# Designing a binder for an HRDC domain-containing protein

The target is an HRDC domain-containing protein from Mucilaginibacter.

Target sequence: KALNARPNEEFFQLLLVWREARAAENGVMPNMLLSEQTAATIAEKLPGTLKALSGIKGVGAQKANQHGPELIAMIRVYQQELLGIDTEQGSLF

Starting minibinder: SEEERKEAEENIEEVSELYEDMKRLAMGLPREAALLFKDQVKLVRILLNAAKLYFSQGDYTAVKGATKRARQVIANFLKGYAEVVAALN

Predicted starting complex, target first:
Amino acid sequence: KALNARPNEEFFQLLLVWREARAAENGVMPNMLLSEQTAATIAEKLPGTLKALSGIKGVGAQKANQHGPELIAMIRVYQQELLGIDTEQGSLF
Amino acid sequence: SEEERKEAEENIEEVSELYEDMKRLAMGLPREAALLFKDQVKLVRILLNAAKLYFSQGDYTAVKGATKRARQVIANFLKGYAEVVAALN
């Protein structure tokens, strides 16, 4: 059995792409915006509120206020796609 | 305001068109090359749908933010796409 499969691996990868774009806008290194460890924890927990997000190690209140609304919306949409919209995504995209 | 709502609606329409173009370009590549852009395409879709959600809530400032992010991901895609096309030649 595959006992170590990472939950929401797809969303973790999306966070890495997202942090590249956001970091470039802000002129900082992506890791300074969101470490891979913190991104993995976000993907594992899929926080639905700013409070839950800010409780994740590496985020804190300032990052949660600055990036959280966008992250929470992305999580919500991702979860909706997992539950109901796979028929359009069955081939390549 | 009505002005903000109209701007947000136009942003969503424009990004929707860019997203469809992005998909068309990626799907025109050999499958293994197209898969290099899988996460970028998925992220743009998620950001566009997030913008639509914000629009339905009347949060037009959030629409502007989500569509700006989507445009940035698409711009990065176009740079990567050009490099892949050049490498295939």
């Amino acid at each position: 059995k595959a006992l170590n499969a990472r939950p929401n691996e797809e969303f973790f990868q999306l966070l890495l792409v997202w942090r590249e774009a956001r970091a470039a806008e802000n002129g900082v290194m992506p890791n300074m915006l969101l470490s891979e460890q913190t991104a993995a924890t976000i993907a594992e927990k899929l926080p639905g509120t700013l409070k839950a997000l800010s409780g994740i190690k590496g985020v804190g209140a300032q990052k949660a206020n600055q990036h959280g609304p966008e992250l929470i919306a992305m999580i919500r949409v991702y979860q909706q796609e997992l539950l109901g919209i796979d028929t359009e995504q069955g081939s390549l995209f | 305001s009505e002005e903000e709502r109209k701007e947000a609606e136009e942003n969503i329409e424009e990004v929707s068109e860019l997203y469809e173009d992005m998909k068309r370009l990626a799907m025109g590549l050999p499958r293994e090359a197209a898969l290099l852009f899988k996460d970028q395409v998925k992220l743009v879709r998620i950001l566009l749908n997030a913008a639509k959600l914000y629009f339905s809530q009347g949060d037009y400032t959030a629409v502007k933010g989500a569509t700006k992010r989507a445009r940035q991901v698409i711009a990065n895609f176009l740079k990567g796409y050009a490099e892949v096309v050049a490498a295939l030649n």

All structures and binding changes here are computed predictions, and none has been confirmed by measurement.

## Trial 1

Might changing the binder's arginine 45 to threonine and arginine 69 to glutamine weaken binding?

Result: Yes, predicted binding is far weaker, so the starting design remains the running best. Arg45 forms a salt bridge with target Glu81, while Arg69 bridges to target Glu25 and Glu70 and rests against Trp18 and Arg22. The variant has no reliable pose, plausibly because neutral side chains cannot make these charge pairs.

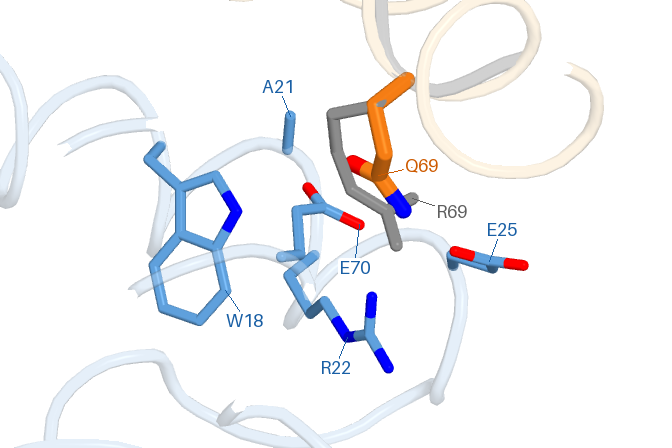
Arginine 69 to glutamine, overlaid on the earlier pose near target Trp18, Arg22, Glu25 and Glu70, with the old side chain gray, the new one orange and target residues blue. Throughout, dashed lines are the polar contacts of just the one model drawn; the discussion ignores those that don't recur across predictions.

## Trial 2

Is a binder with arginine 69 to alanine and glutamine 72 to valine worse than the running best?

Result: Yes, it is predicted to be worse. Ala69 only grazes target Arg22 and Glu70. Val72 sits more closely against target Ala21 and Glu25 than glutamine does, but this apparently cannot repay the lost salt bridges.

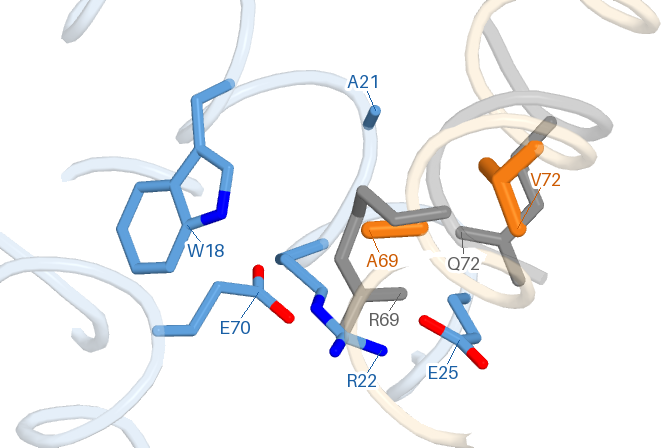
Arginine 69 to alanine and glutamine 72 to valine, near target Trp18, Ala21, Arg22, Glu25 and Glu70.

## Trial 3

Give a verdict on asparagine 49 to histidine with glycine 65 to aspartate: tighter, looser or the same?

Result: Much looser, by prediction, with no dependable pose. Binder Asn49 lies against target Val77 and hydrogen-bonds to Glu81, while Gly65 brushes target Glu70. A ring may fit poorly at 49, or aspartate at 65.

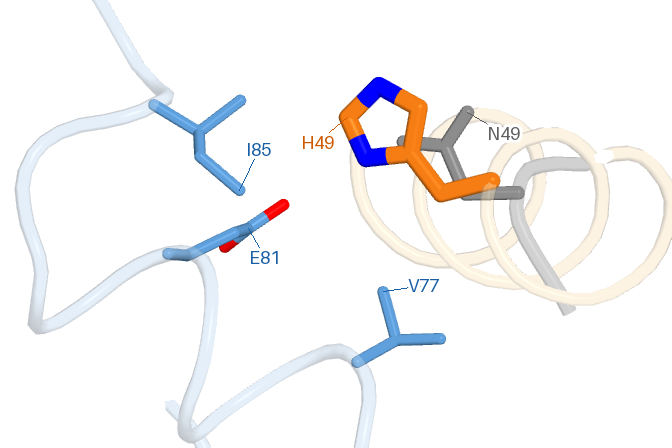
Asparagine 49 to histidine, near target Val77, Glu81 and Ile85.

## Trial 4

Do lysine 38 to arginine and valine 41 to phenylalanine reduce the binder's affinity?

Result: Yes, expected affinity drops sharply, and the pose is uncertain. Binder Val41 nestles against Phe93 at the target's tail, which Lys38 just reaches. Arginine keeps the charge, so crowding by the new ring seems the likelier cause.

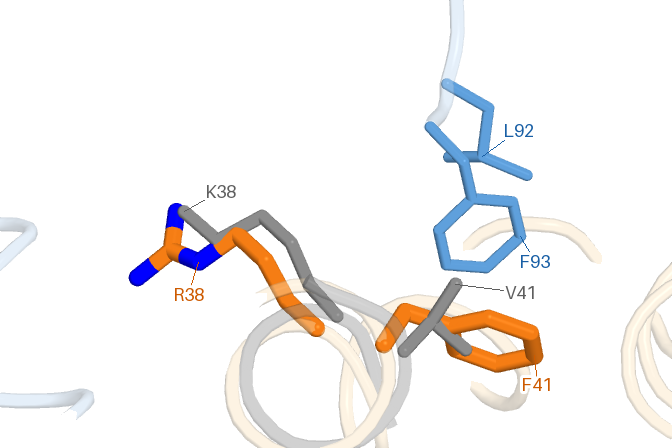
Valine 41 to phenylalanine and lysine 38 to arginine, overlaid on the earlier pose near target Leu92 and Phe93.

## Trial 5

Might leucine 35 to phenylalanine with glutamine 72 to methionine make a weaker binder?

Result: Not weaker, just about equivalent in the prediction, and the running best stands. Binder Phe35 gives up leucine's contact with target Leu92, and Arg69 slips off target Trp18. Met72 stretches along target Ala21, Ala24 and Glu25, perhaps offsetting those losses.

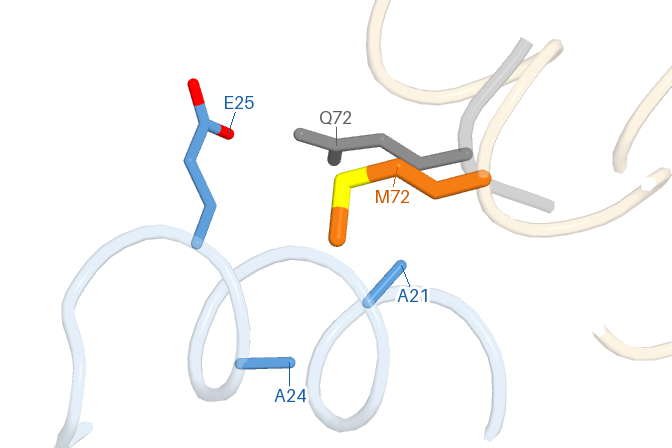
Glutamine 72 to methionine, near target Ala21, Ala24 and Glu25.

## Trial 6

Does a variant with leucine 43 to alanine and isoleucine 46 to tyrosine bind worse than the running best?

Result: Yes, far worse as modelled. In the binder's second helix, Ala43 keeps target Val17 but loses Trp18. Tyr46 retains target Val77 and Tyr78, trades Met74 for Phe11 and Leu14, and hydrogen-bonds to Glu81. The added contacts do not explain the decline, though tyrosine may be too bulky for this hydrophobic patch.

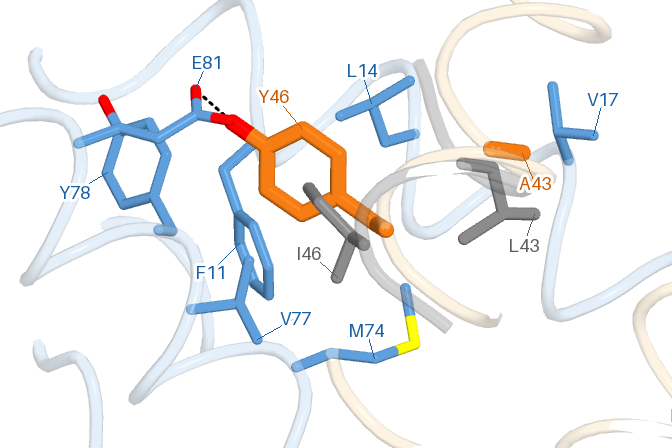
Isoleucine 46 to tyrosine and leucine 43 to alanine, near target Leu14, Val17, Met74, Val77, Tyr78 and Glu81.

## Trial 7

What is the verdict on leucine 43 to proline with asparagine 76 to methionine: tighter, looser or the same?

Result: Predicted binding is far looser, without a trustworthy pose. Binder Leu43 covers target Val17 and Trp18, whereas Asn76 only skims target Ala21. Proline lacks the backbone hydrogen a helix needs and may distort the main binding helix.

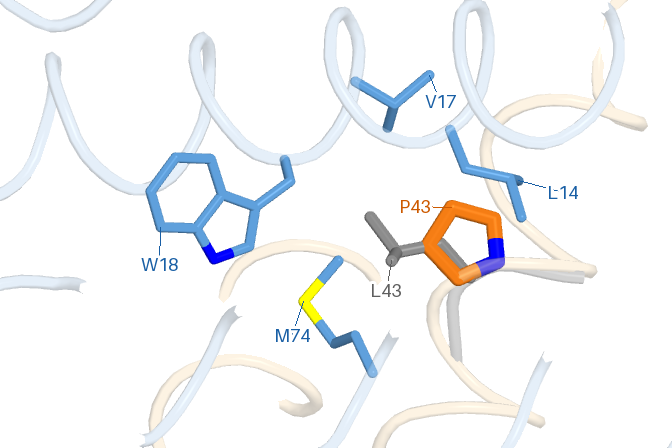
Leucine 43 to proline, overlaid on the earlier pose near target Leu14, Val17, Trp18 and Met74.

## Trial 8

Do lysine 38 to glutamine and leucine 47 to alanine lower affinity?

Result: Yes, computed affinity falls steeply, and no clear pose emerges. Binder Lys38 hardly meets target Phe93, but Leu47 presses against target Glu70 and Met74. Alanine could leave a hollow in the middle of the interface.

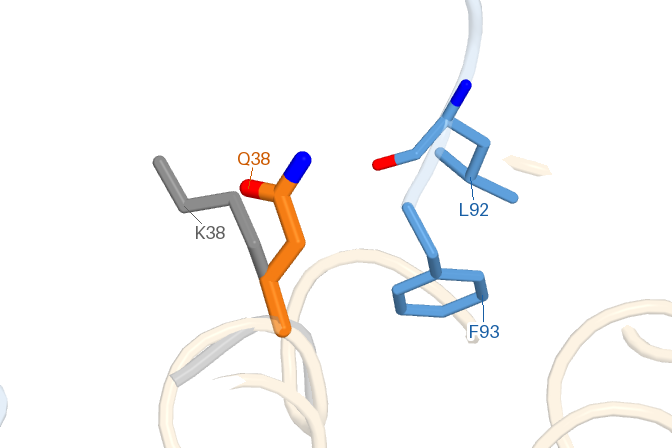
Lysine 38 to glutamine, overlaid on the earlier pose near target Leu92 and Phe93.

## Trial 9

Might alanine 26 to leucine with leucine 47 to phenylalanine weaken the binder?

Result: Yes, it is predicted to bind far more weakly, with no settled pose. Binder Ala26, in the first helix, touches target Phe93, and Leu47 fits against target Glu70 and Met74. Both replacements add bulk where the surfaces already meet, so either could clash.

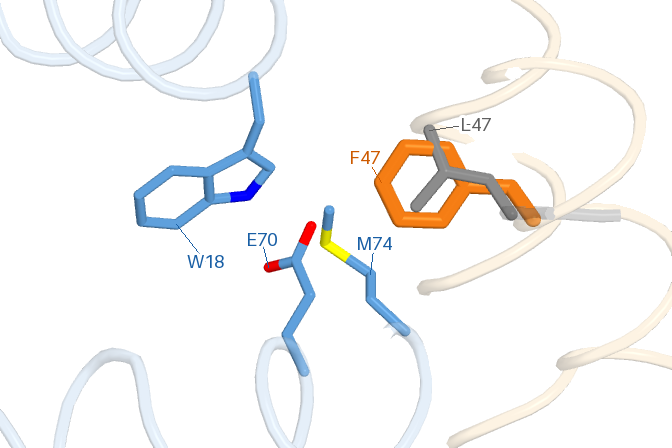
Leucine 47 to phenylalanine, near target Trp18, Glu70 and Met74.

## Trial 10

Is the variant with asparagine 49 to phenylalanine and asparagine 76 to isoleucine worse than the running best?

Result: Yes, its predicted binding is much worse and its placement uncertain. Phenylalanine cannot make binder Asn49's hydrogen bond to target Glu81, and Asn76 has only a glancing contact with target Ala21 to lose. Together with trial 3, this hints that rings suit position 49 poorly.

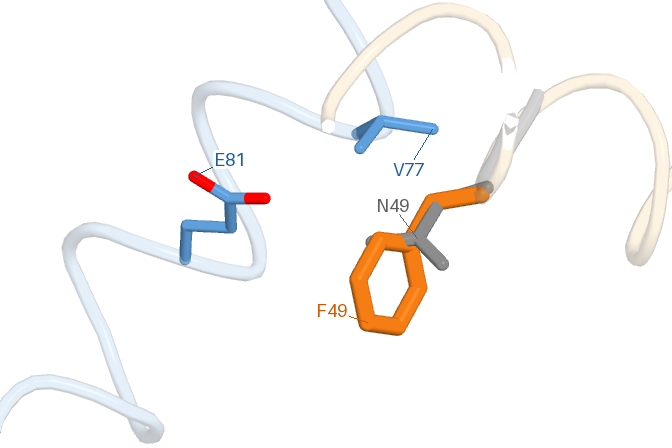
Asparagine 49 to phenylalanine, overlaid on the earlier pose near target Val77 and Glu81.

## Trial 11

Give a verdict on serine 56 to alanine with glycine 65 to glutamate: tighter, looser or the same?

Result: Tighter in the prediction, and both replacements enter the running best. Binder position 56 has no lasting target contact before or after. Where Gly65 brushes target Glu70, Glu65 sits near the like-charged target Glu25, so contacts do not explain the gain. Both new residues favor helices more than the old ones and may steady the binder.

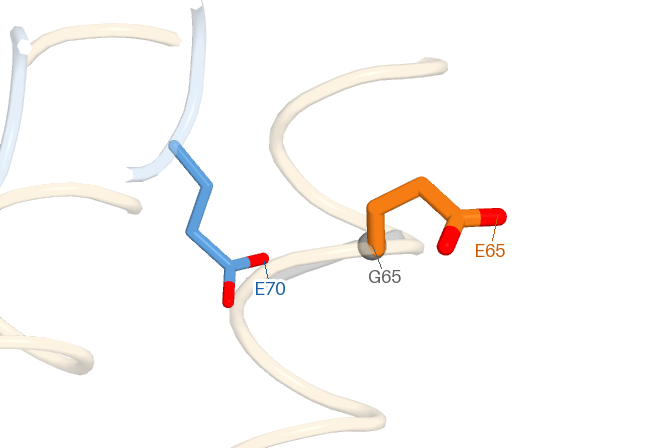
Glycine 65 to glutamate, near target Glu70.

## Trial 12

Do arginine 31 to methionine and alanine 66 to lysine reduce affinity?

Result: Yes, predicted affinity is greatly reduced, and the pose is unreliable. Binder Arg31 only grazes target Leu92, as Ala66 does target Glu70. Such faint contacts leave the loss unexplained.

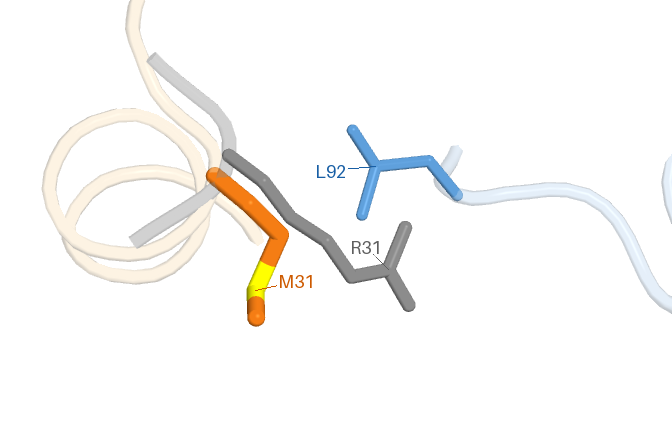
Arginine 31 to methionine, overlaid on the earlier pose near target Leu92.

## Trial 13

Might alanine 26 to aspartate with leucine 47 to methionine give weaker binding?

Result: Yes, far weaker as computed. Binder Met47 preserves leucine's contacts with target Glu70 and Met74. However, Asp26, Met27 and Val41 all lose target Phe93, and Leu35 loses target Leu92. A charge in this nonpolar cradle probably drives the target's tail away.

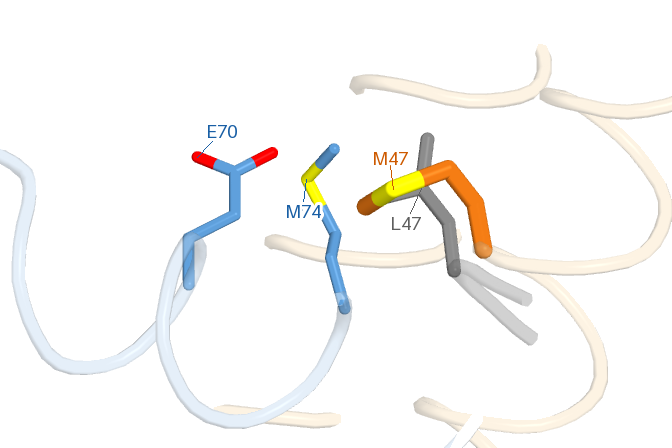
Leucine 47 to methionine, near target Glu70 and Met74.

## Trial 14

Is a binder with tyrosine 19 to threonine and glutamate 65 to histidine worse than the running best?

Result: No, the two are predicted to be comparable, and the running best stays. Binder Thr19 loses tyrosine's faint contact with target Glu88, while His65 leaves the vicinity of target Glu25 for Glu20 and Ala21. The binder adopts a different pose, so this says little about either position in the original one.

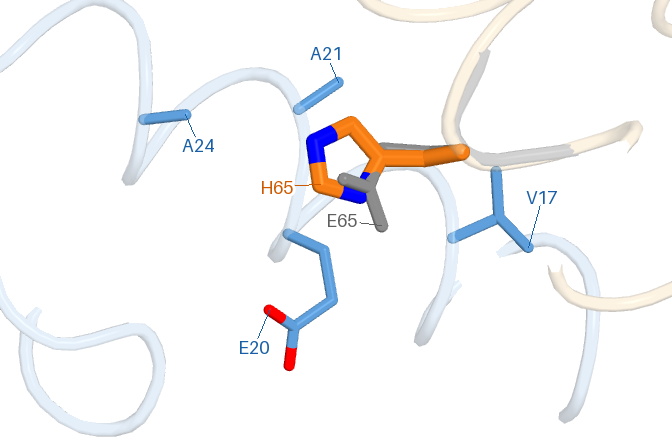
Glutamate 65 to histidine, with the old binder overlaid on the new pose near target Val17, Glu20, Ala21 and Ala24.

## Trial 15

What is the verdict on aspartate 39 to glycine with arginine 69 to alanine: tighter, looser or the same?

Result: Looser, according to the prediction. Binder Asp39 skims target Gln13, Leu14 and Val17, and glycine skims only Leu14. Ala69 again forfeits the salt bridges to target Glu25 and Glu70. Binder Glu65 now pairs with target Arg22, but the echo of trial 2 suggests that losing arginine costs more.

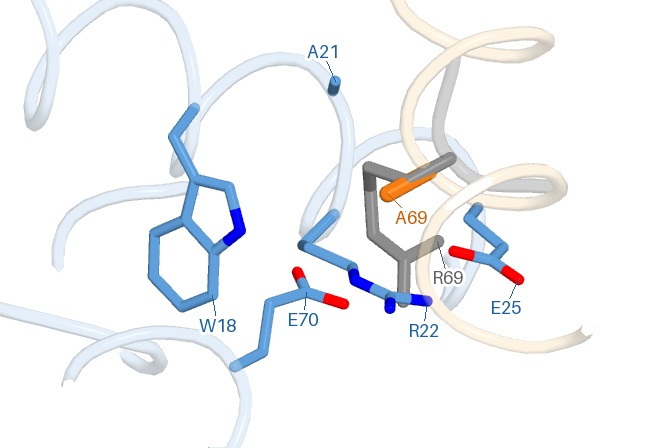
Arginine 69 to alanine, near target Trp18, Arg22, Glu25 and Glu70.

## Trial 16

Do lysine 38 to valine and arginine 69 to glutamate lower affinity?

Result: Yes, expected affinity is far lower, with no convincing pose. Binder Lys38 lightly touches target Leu92 and Phe93. The charge reversal at 69 is the stronger suspect, since it would turn attraction to target Glu25 and Glu70 into repulsion.

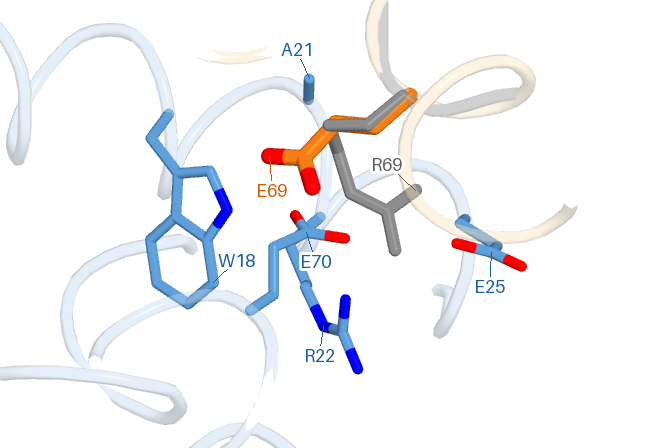
Arginine 69 to glutamate, overlaid on the earlier pose near target Trp18, Arg22, Glu25 and Glu70.

## Trial 17

Might lysine 42 to tyrosine with arginine 69 to histidine make a weaker binder?

Result: Yes, a much weaker one by prediction. Binder Tyr42 lies against target Glu10 and Leu14 but loses lysine's salt bridge to Glu10. His69 touches target Glu70 and hydrogen-bonds to Arg22, but loses Trp18 and arginine's salt bridges. New hydrogen bonds from binder Asn49 to target Glu81 and binder Gln72 to target Glu25 seem unable to compensate.

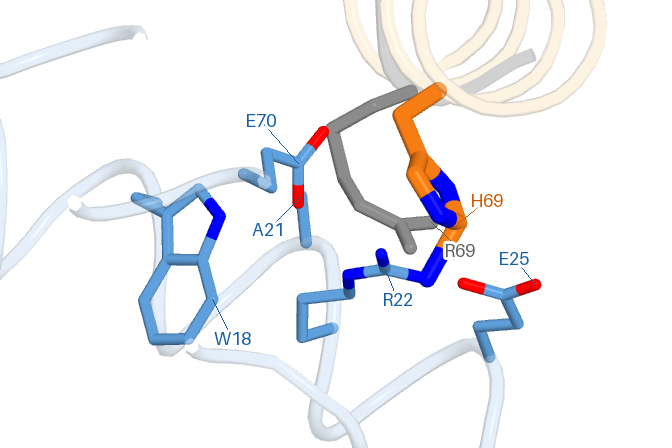
Arginine 69 to histidine, near target Trp18, Arg22, Glu25 and Glu70.

## Trial 18

Does a variant with phenylalanine 37 to leucine and tyrosine 54 to leucine bind worse than the running best?

Result: No, it is predicted to bind better and becomes the running best. Binder Leu54 exchanges tyrosine's hydrogen bond to the backbone of target Pro69 for nonpolar contact with that residue, and keeps Ala73. Leu37 loses a faint touch on target Phe93, and Leu35 leaves target Leu92. Binder Leu43, Ala50 and Lys68 gain target Leu14, Met74 and Glu25 respectively, so the smaller residue at 54 may let the helices sit closer.

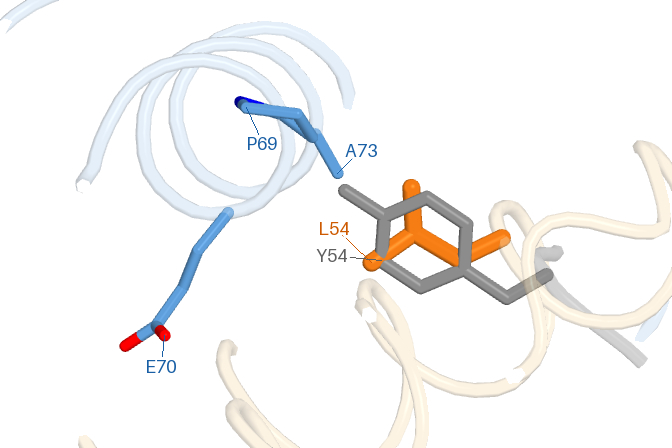
Tyrosine 54 to leucine, near target Pro69, Glu70 and Ala73.

## Trial 19

Give a verdict on leucine 37 to phenylalanine with leucine 43 to alanine: tighter, looser or the same?

Result: Tighter as modelled, and both replacements are kept. Binder Phe37 regains its light touch on target Phe93. Ala43 keeps target Val17 but releases Leu14 and Trp18, while binder Ile46 picks up Leu14 and Arg69 reaches target Ala21. Less bulk may allow a closer fit. Alanine's acceptance here points to Tyr46 as the problem in trial 6, although the surrounding sequence differs.

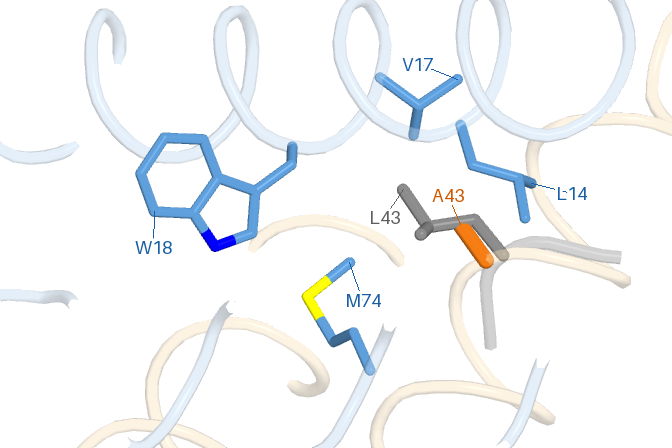
Leucine 43 to alanine, near target Leu14, Val17, Trp18 and Met74.

## What this target wants from a binder

The overall best design comes from trial 19. It carries leucine 43 to alanine, tyrosine 54 to leucine, serine 56 to alanine and glycine 65 to glutamate. It is predicted to bind far better than the starting design, with a confidently modelled interface.

Final sequence: SEEERKEAEENIEEVSELYEDMKRLAMGLPREAALLFKDQVKAVRILLNAAKLLFAQGDYTAVKEATKRARQVIANFLKGYAEVVAALN

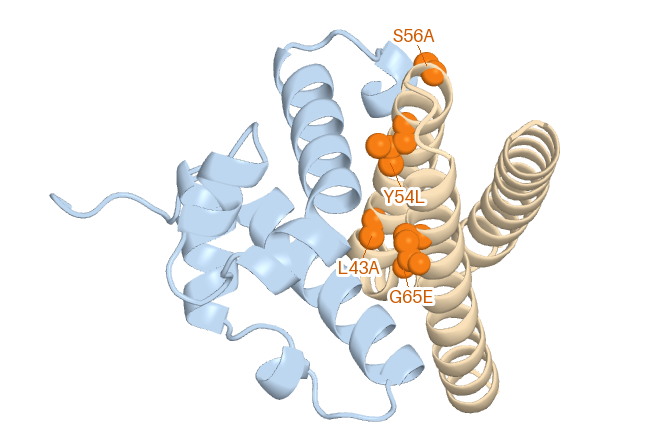
The final complex, with the target pale blue, the binder pale orange and side chains that differ from the start as orange spheres.

Every trial pairs two replacements, so lessons about single positions are inferences. The predictions favor small or medium nonpolar side chains along the binder's second helix: Ala43 on target Val17, Ile46 on Leu14, Met74 and Val77, Leu47 on Glu70 and Met74, and Ala50 and Leu54 around Ala73. A compact Asn49 sits beside target Val77, and binder Ala26, Met27 and Val41 cradle target Phe93.

Around this core, they favor positive charges facing the target's glutamates: Lys42 for Glu10, Arg45 for Glu81 and especially Arg69 for Glu25 and Glu70. Every variant lacking Arg69 fares worse. Helix-favoring residues at 56 and 65 may also help.

The predictions argue against rings at binder positions 41, 46, 47 and 49, shrinking Leu47 to alanine, proline at 43, and bulk or charge at 26. Against this target, a close fit appears to matter more than added contacts.